Reading an antibody interface on a Yersinia repressor

An exposed helix near the N-terminus, the short loop after it and a largely hydrophobic patch on the neighbouring strands make up the surface that this antibody Fv covers. They belong to the probable [Fe-S]-dependent transcriptional repressor of Yersinia pseudotuberculosis serotype O:3.

The target sequence is: MASLLQLRDAIALNGSAEASQLSRQLAIPLPLVNAMLEKLTAMGKIERIELDHSGCLTGSCKSCPEGHQHCNTVIYQLKEPHAHQ

The starting antibody is: VH: EVQLLESGGGLVQPGGSLRLSCAASGFSISNYGMSWVRQAPGKGLEWVSSIVLVRDNTYYADSVKGRFTISRDNSKNTLYLQMNSLRAEDTAVYYCARRLGNGYTNYGGLDVWGQGTTVTVSS VL: QAVLTQPASLSASPGASASLTCTLRSGINVGEYVIYWYQQKPGSPPQYLLRYLTDSMKQQGSGVPSRFSGSKDASANAGILLISGLQSEDEADYYCMIDHSNGKVFGGGTKLTVL

The predicted pose of the binder on its target:
């Protein structure tokens, strides 16, 4: 059974990860990975970052023939502890 | 074969400028995060700068912030490091390196390294 | 205090094992970091060896012999590179690295001599 720690550790090893990457790497269905990512985010263990890959958020999405849903990448990375930096 | 080849090093006076290039072959730099790492004579490795895949987000060591600029030209498959206001302590071999992983953040190890180019800053 | 500390030198005999340490400063915990290891021979660029987070979350570099392995000593707050079955070509400088404070931090390096 997949665990939140297993998912957190996979993110740490990769530096950052997309949900689809984690789904493939851990052999966990994507809906479950998304639910686990939401839980880790709510717990403050990871952060969700939306990257504007082709400028869609700045008005460039008209160059994307498939519309807006393929213009953005969502990644997750660990929240670094800030103590003792 | 995956390769990185740095060029543009040389002798320069303090306060001067140089632009380093790193030509990549066997892979597309548009698919990877890239970094510069330097090594002063007889010293260890020091990370200098990184560029990530999205919006050309860039990261710099404190020792070079405001003086160095990392960039890339995907059509030439080439990474650059513009070095301004050079100081004696910038004297080093400069390596370009390809970053492991998806390249969207600065996280990740450096799996492919170039041979290096030497920068000497001396009066 | 340096973020990562490595002993400057280490000697070991052919066929023996060498254990190279990479100690994190107080205030940061080795268990939270992926430790990257690099080998550098004189006159050559560094080469990536491996990365280690846990026994189940680690990765060997391409073409790196299995006699190179990573681990951690939590009580010493250290990453460890173990080289077993030492060969003369293992004589090199070894660096550890972590991602820390939005940058990359290398240890000072260990010169391994194979006698």
């Amino acid at each position: 059974m997949a665990s939140l720690l297993q998912l957190r550790d996979a993110i740490a090893l990769n530096g950052s990860a997309e949900a689809s990457q984690l789904s493939r790497q851990l052999a966990i269905p994507l809906p479950l990975v998304n639910a686990m990512l939401e839980k880790l985010t709510a717990m403050g263990k990871i952060e969700r970052i939306e990257l504007d890959h082709s400028g869609c958020l700045t008005g460039s999405c008209k160059s994307c023939p498939e519309g807006h849903q393929h213009c953005n990448t969502v990644i997750y990375q660990l929240k670094e502890p800030h103590a003792h930096q | 074969e995956v390769q990185l080849l740095e060029s543009g090093g040389g002798l320069v006076q303090p306060g001067g400028s140089l632009r380093l290039s790193c030509a990549a072959s066997g892979f597309s730099i548009s698919n990877y995060g890239m970094s510069w790492v330097r090594q002063a004579p007889g010293k260890g490795l020091e990370w200098v700068s990184s560029i990530v895949l999205v919006r050309d987000n860039t990261y710099y060591a404190d020792s070079v912030k405001g003086r160095f600029t990392i960039s890339r030209d995907n059509s030439k498959n080439t990474l650059y490091l513009q070095m301004n206001s050079l100081r004696a302590e910038d004297t080093a071999v400069y390596y370009c390196a390809r970053r492991l992983g998806n390249g969207y953040t600065n996280y990740g190890g450096l799996d492919v390294w170039g041979q290096g180019t030497t920068v000497t800053v001396s009066s | 205090q340096a973020v990562l500390t490595q002993p400057a030198s280490l000697s070991a005999s052919p066929g023996a094992s060498a254990s190279l340490t990479c100690t994190l400063r107080s205030g940061i915990n080795v268990g939270e970091y992926v430790i990257y290891w690099y080998q550098q021979k004189p006159g050559s660029p560094p080469q990536y060896l491996l990365r280690y987070l846990t026994d189940s979350m680690k990765q060997q570099g391409s073409g790196v012999p299995s006699r190179f392995s990573g681990s951690k000593d939590a009580s010493a707050n250290a990453g460890i590179l173990l080289i077993s079955g030492l060969q003369s070509e293992d004589e090199a400088d070894y660096y550890c690295m972590i991602d820390h404070s939005n940058g990359k931090v290398f240890g000072g390096g260990t010169k391994l001599t194979v006698l």

Residues are numbered sequentially along each chain, not by an antibody scheme. All structures, and all verdicts on whether a change helps or hurts binding, are computed rather than measured.

At the start, light-chain Val34, Arg51, Leu53 and Met57 gather around Asp9 and Leu13 of the target helix. In heavy-chain CDR-H3, Asn102 and Tyr107 meet the target loop at Ser16 and Gly15, while Tyr104 lies against target Leu51, His53, Thr73 and Ile75. Each mutant is made from, and compared with, the best design so far, called the incumbent.

What does light-chain S101N do in CDR-L3? Predicted binding is about the same, so the starting design stays. The serine only grazes target Gln85, whereas the asparagine uses its backbone to hydrogen-bond to target Glu80. Contacts with target His82 appear elsewhere, but new contacts need not add up to a better design.

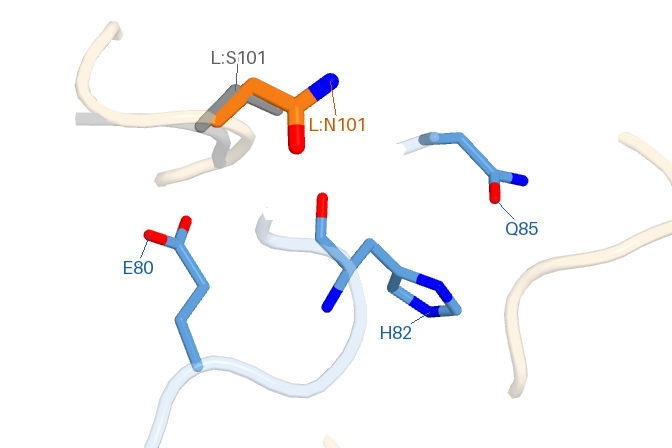
Light-chain S101N near target Glu80, His82 and Gln85, with the old side chain gray, the new one orange and target residues blue. Here and below, any dashes link polar atoms that lie close in one sampled model; the text follows the consensus of the predictions, so the two can differ.

How does heavy-chain R55Y + light-chain R51W fare? It ranks far lower, and no reliable pose emerges. Heavy-chain Arg55, in CDR-H2, hardly reaches the target in the incumbent, but light-chain Arg51, a framework residue, rests on target Leu13 and hydrogen-bonds to its backbone. Replacing that grip with a bulky ring is a plausible cause, though the changes are not separated.

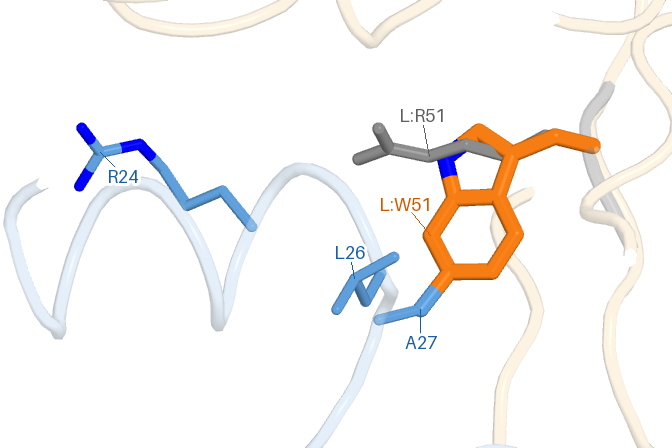
Light-chain R51W, with the old binder laid onto the new pose, near target Arg24, Leu26 and Ala27.

What about heavy-chain V54H + light-chain N102Y? The mutant ranks about level and is not kept. In CDR-H2, histidine retains valine's contact with target Leu51 and adds Ile49. In CDR-L3, tyrosine reaches target Gln85, where asparagine had no lasting partner. These peripheral contacts may bury too little surface to matter.

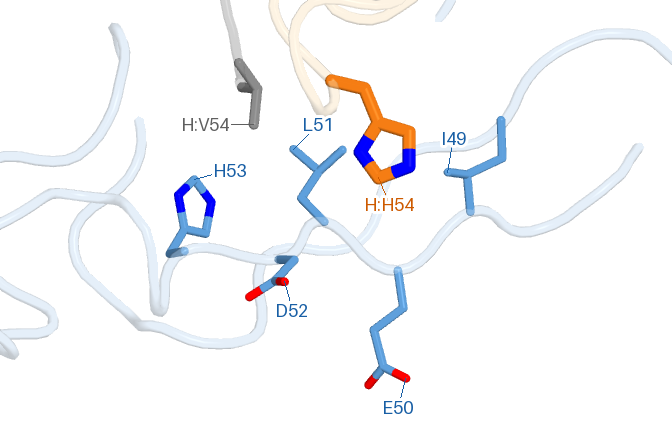
Heavy-chain V54H beside the target stretch from Ile49 to His53.

Does heavy-chain V54L + light-chain E32V move the prediction? Hardly, and the incumbent remains. Leucine sits on target Leu51 just as valine does. In CDR-L1, Glu32 only brushes target Arg8 and Pro81, while its replacement leans on Pro81 and bonds to Arg8 through its backbone. Extra hydrophobic character at these sites brings no evident net benefit.

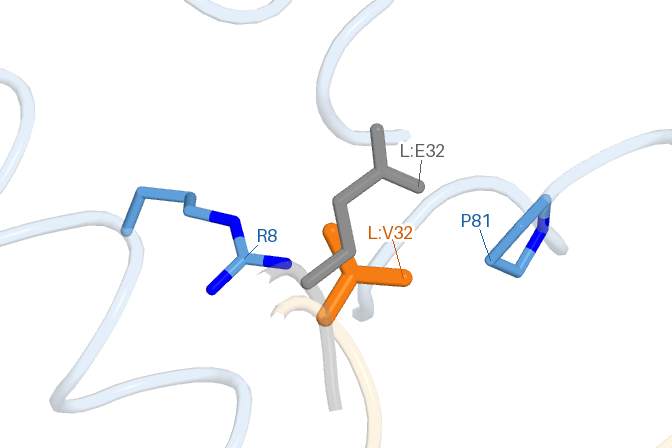
Light-chain E32V with target Arg8 and Pro81.

Where does heavy-chain Y107N + light-chain L53I land? It comes out ahead in the prediction and becomes the incumbent. Tyrosine simply rests on target Gly15, whereas asparagine also hydrogen-bonds to that residue's backbone and to target Gln77. In CDR-L2, isoleucine keeps leucine's contact with target Asp9 and adds Leu13, a natural hydrophobic partner. Either change, or both, could account for the gain.

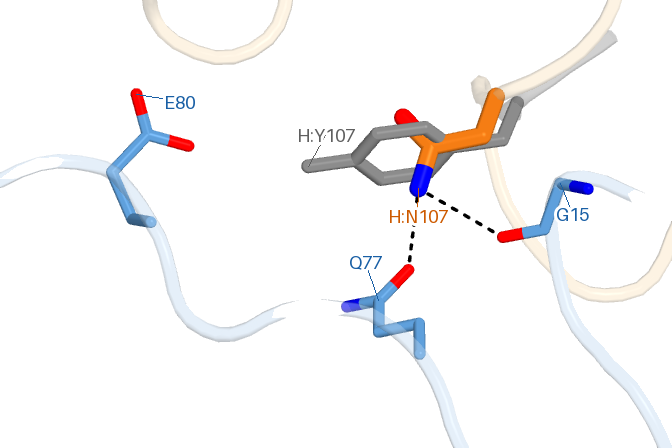
Heavy-chain Y107N with target Gly15, Gln77 and Glu80.

What happens with light-chain I53K? Predicted binding is weaker, so isoleucine stays. Lysine forms a salt bridge with target Asp9 and touches Ala12, but it gives up Leu13 and brings its positive charge close to target Arg8. Repulsion and lost hydrophobic contact probably outweigh the bridge, a reminder to check an acidic residue's neighbours before pairing it with a base.

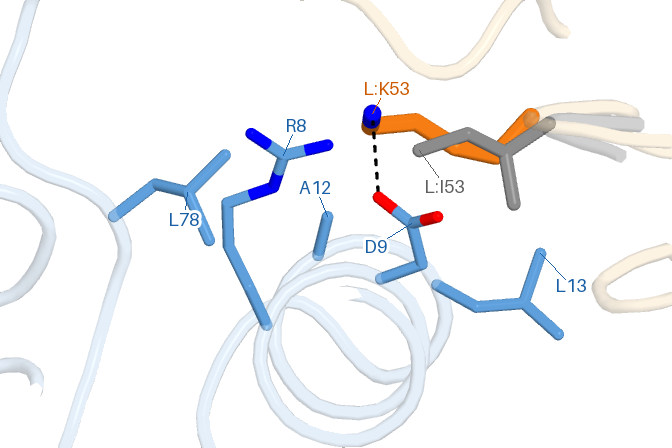
Light-chain I53K among target Arg8, Asp9, Ala12, Leu13 and Leu78.

How does heavy-chain N102Y + N107T compare? It ranks about the same and is set aside. Heavy-chain position 102 trades a hydrogen bond with target Ser16 for packing and a hydrogen bond at target Pro65. Threonine keeps asparagine's contact with target Gly15 and its bond to Gln77, but loses the bond to the Gly15 backbone. The effects may be small, or may cancel.

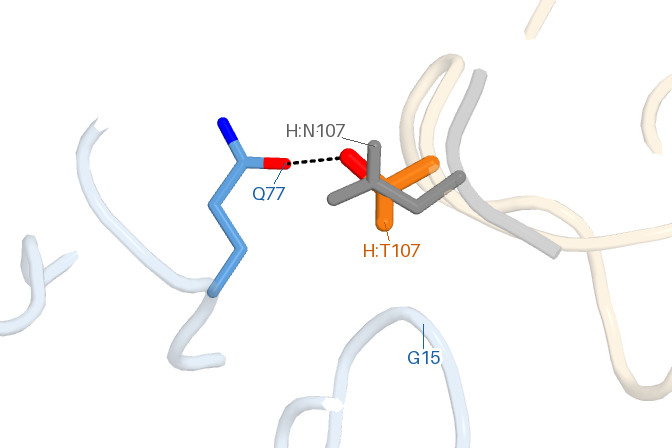
Heavy-chain N107T with target Gly15 and Gln77.

What follows from light-chain K58L in CDR-L2? The mutant is predicted to bind far more weakly and cannot be placed on the target with confidence. In the incumbent, the lysine only skims target Leu13, so the contacts do not explain the loss. An indirect role in supporting the loop is possible, and the lysine is retained.

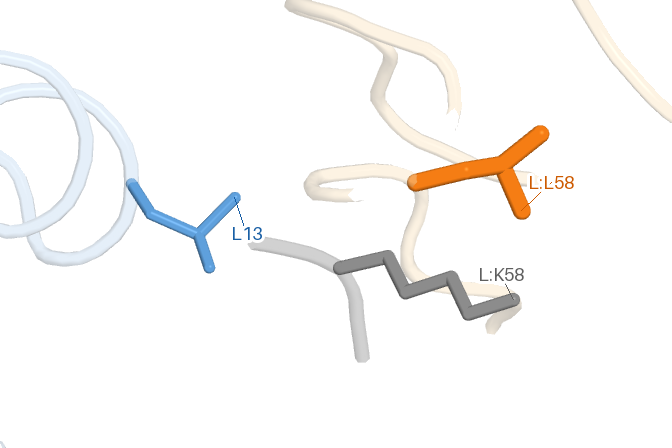
Light-chain K58L with target Leu13.

And heavy-chain N107A? Predicted binding is essentially unchanged, and asparagine stays. Alanine still touches target Gly15 but cannot make asparagine's side-chain hydrogen bonds to Gly15 and Gln77. Those bonds therefore look dispensable, although new CDR-L3 bonds to target His82 and His84 may compensate. The earlier gain may owe more to light-chain Ile53, or to removing the tyrosine.

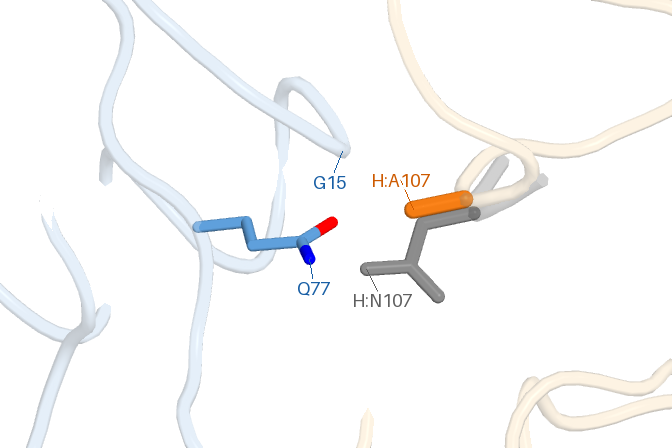
Heavy-chain N107A with target Gly15 and Gln77.

What is the effect of heavy-chain N107E + light-chain M57F? It comes out far behind in the prediction, with no dependable pose. Glutamate puts a negative charge where neutral asparagine meets target Gly15 and Gln77, not far from target Glu80. Phenylalanine puts a rigid ring where flexible methionine in CDR-L2 fits against target Asp9 and Ala10. Charge repulsion and crowding are both plausible, but neither is isolated.

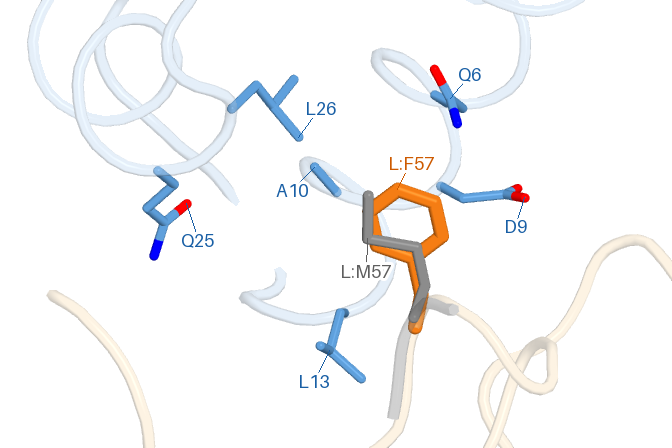
Light-chain M57F with target Gln6, Asp9, Ala10, Leu13, Gln25 and Leu26.

How does heavy-chain N107R turn out? It is predicted to bind more tightly and takes over as incumbent. Arginine gives up asparagine's hydrogen bonds, lies along target Gly15 and Gln77, and bonds to the backbone of target Leu78. This change stands alone, so it earns the credit, probably because its long side chain carries a hydrogen-bond donor to a site that shorter residues miss.

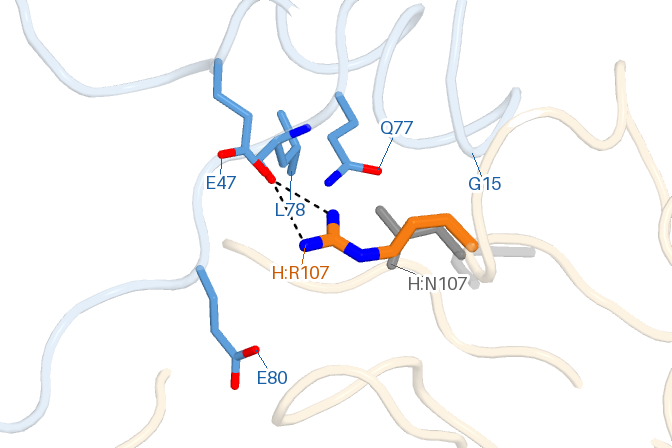
Heavy-chain N107R with target Gly15, Glu47, Gln77, Leu78 and Glu80.

What does heavy-chain R107K + light-chain I53L bring? It ranks lower and is dropped. Lysine stays on target Gly15 and forms a salt bridge with Glu80, but loses Gln77 and Leu78, and the pose shifts. Leucine touches target Asp9, as isoleucine does in the incumbent. Positive charge alone may not replace arginine's shape and bonding, though the leucine could share the blame.

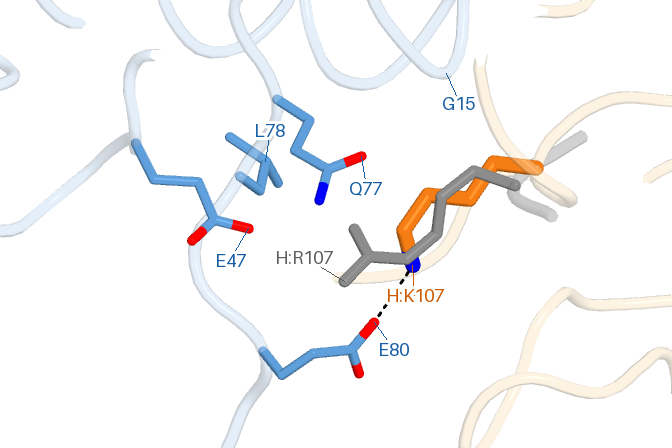
Heavy-chain R107K with target Gly15, Glu47, Gln77, Leu78 and Glu80.

Where does light-chain I28F + T54S stand? Predicted binding is stronger, and both changes are carried forward. In CDR-L1, isoleucine has no steady partner, while phenylalanine reaches target His84. In CDR-L2, serine turns threonine's glancing contact with target Asp9 into a hydrogen bond. Light-chain Gly31 and Glu32 also engage target Arg8, and light-chain Tyr33 bonds to target Glu80. The light chain seems to seat better, but neither change can be credited alone.

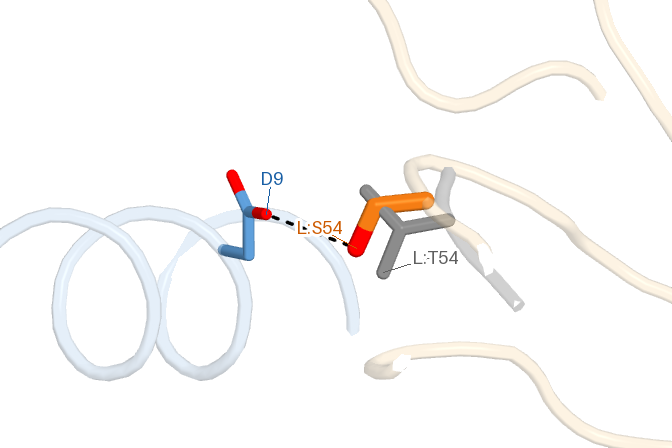
Light-chain T54S with target Asp9.

What comes of light-chain I53L + S54T, which restores two starting residues? The mutant is predicted to bind more weakly, so the incumbent holds. Leucine loses isoleucine's contact with target Leu13, and threonine loses serine's bond to target Asp9. Light-chain Phe28, though still present, also leaves target His84. This suggests that the fit of CDR-L2 on the helix influences how CDR-L1 sits.

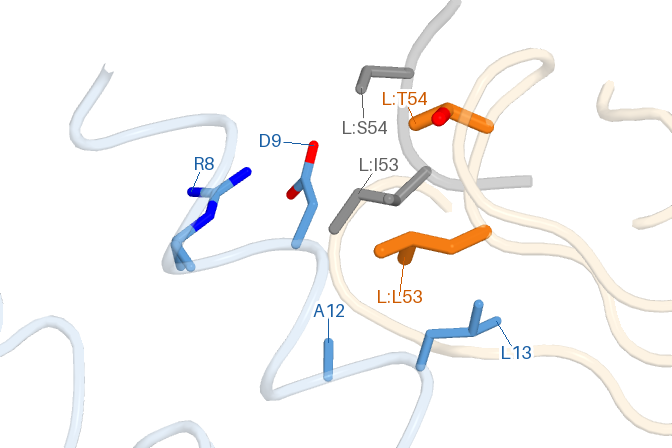
Light-chain I53L + S54T with target Arg8, Asp9, Ala12 and Leu13.

How does heavy-chain L53R + light-chain S101R perform? It comes out about even in the prediction and is not adopted. The CDR-H2 arginine bonds to target Ser63, where leucine had no stable contact. The CDR-L3 arginine keeps serine's backbone bond to target Glu80 and adds bonds to the backbone of His84 and Gln85. Light-chain Phe28, Tyr33 and His100, however, lose contacts with target His84, so the mutant seems to swap one hold for another.

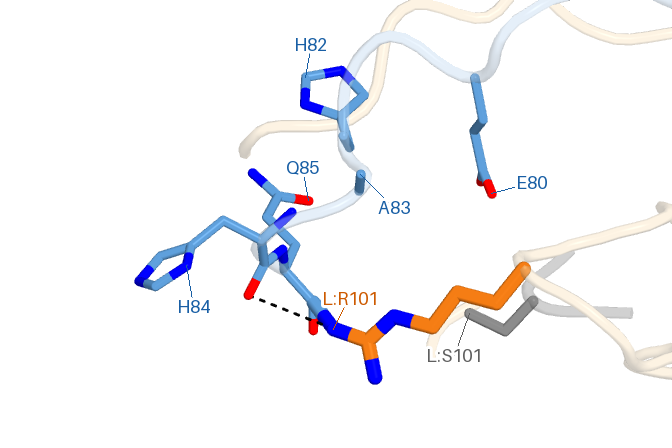
Light-chain S101R with target Glu80, His82, Ala83, His84 and Gln85.

The best design overall carries heavy-chain Y107R and light-chain I28F + L53I + T54S. It ranks far higher than the start, and its interface is predicted with confidence.

Its sequence is: VH: EVQLLESGGGLVQPGGSLRLSCAASGFSISNYGMSWVRQAPGKGLEWVSSIVLVRDNTYYADSVKGRFTISRDNSKNTLYLQMNSLRAEDTAVYYCARRLGNGYTNRGGLDVWGQGTTVTVSS VL: QAVLTQPASLSASPGASASLTCTLRSGFNVGEYVIYWYQQKPGSPPQYLLRYISDSMKQQGSGVPSRFSGSKDASANAGILLISGLQSEDEADYYCMIDHSNGKVFGGGTKLTVL

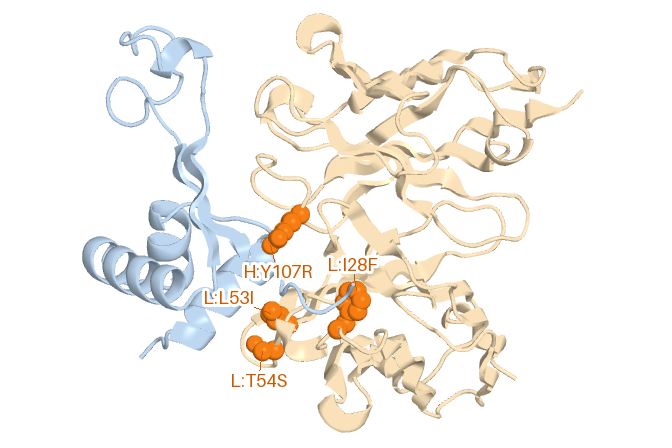
The whole final complex, with the target pale blue, the binder pale orange and side chains that differ from the start as orange spheres.

On the target helix, the predictions favor a close light-chain fit: branched, hydrophobic Ile53 against target Asp9 and Leu13, and small, polar Ser54 bonded to Asp9. Around them, light-chain Val34, Arg51 and flexible Met57 cover the helix, and light-chain Glu32 pairs with target Arg8. In the heavy chain, they favor arginine at 107, reaching the backbone of target Leu78, while aromatic Tyr104 stays on the strand patch. The target's tail, around Glu80 and His84, is met by the rings of light-chain Phe28, Tyr33 and His100.

The predictions disfavor lysine at light-chain 53, beside target Arg8, and leucine in place of light-chain Lys58. Bulky rings at light-chain 51 or 57 or heavy-chain 55, and glutamate or lysine at heavy-chain 107, are also suspect, though each appears only alongside another change. Added contacts at the rim, such as those from heavy-chain 54 or light-chain 101, bring no clear predicted gain, so the fit on the helix and around target Gly15 and Leu78 deserves attention first.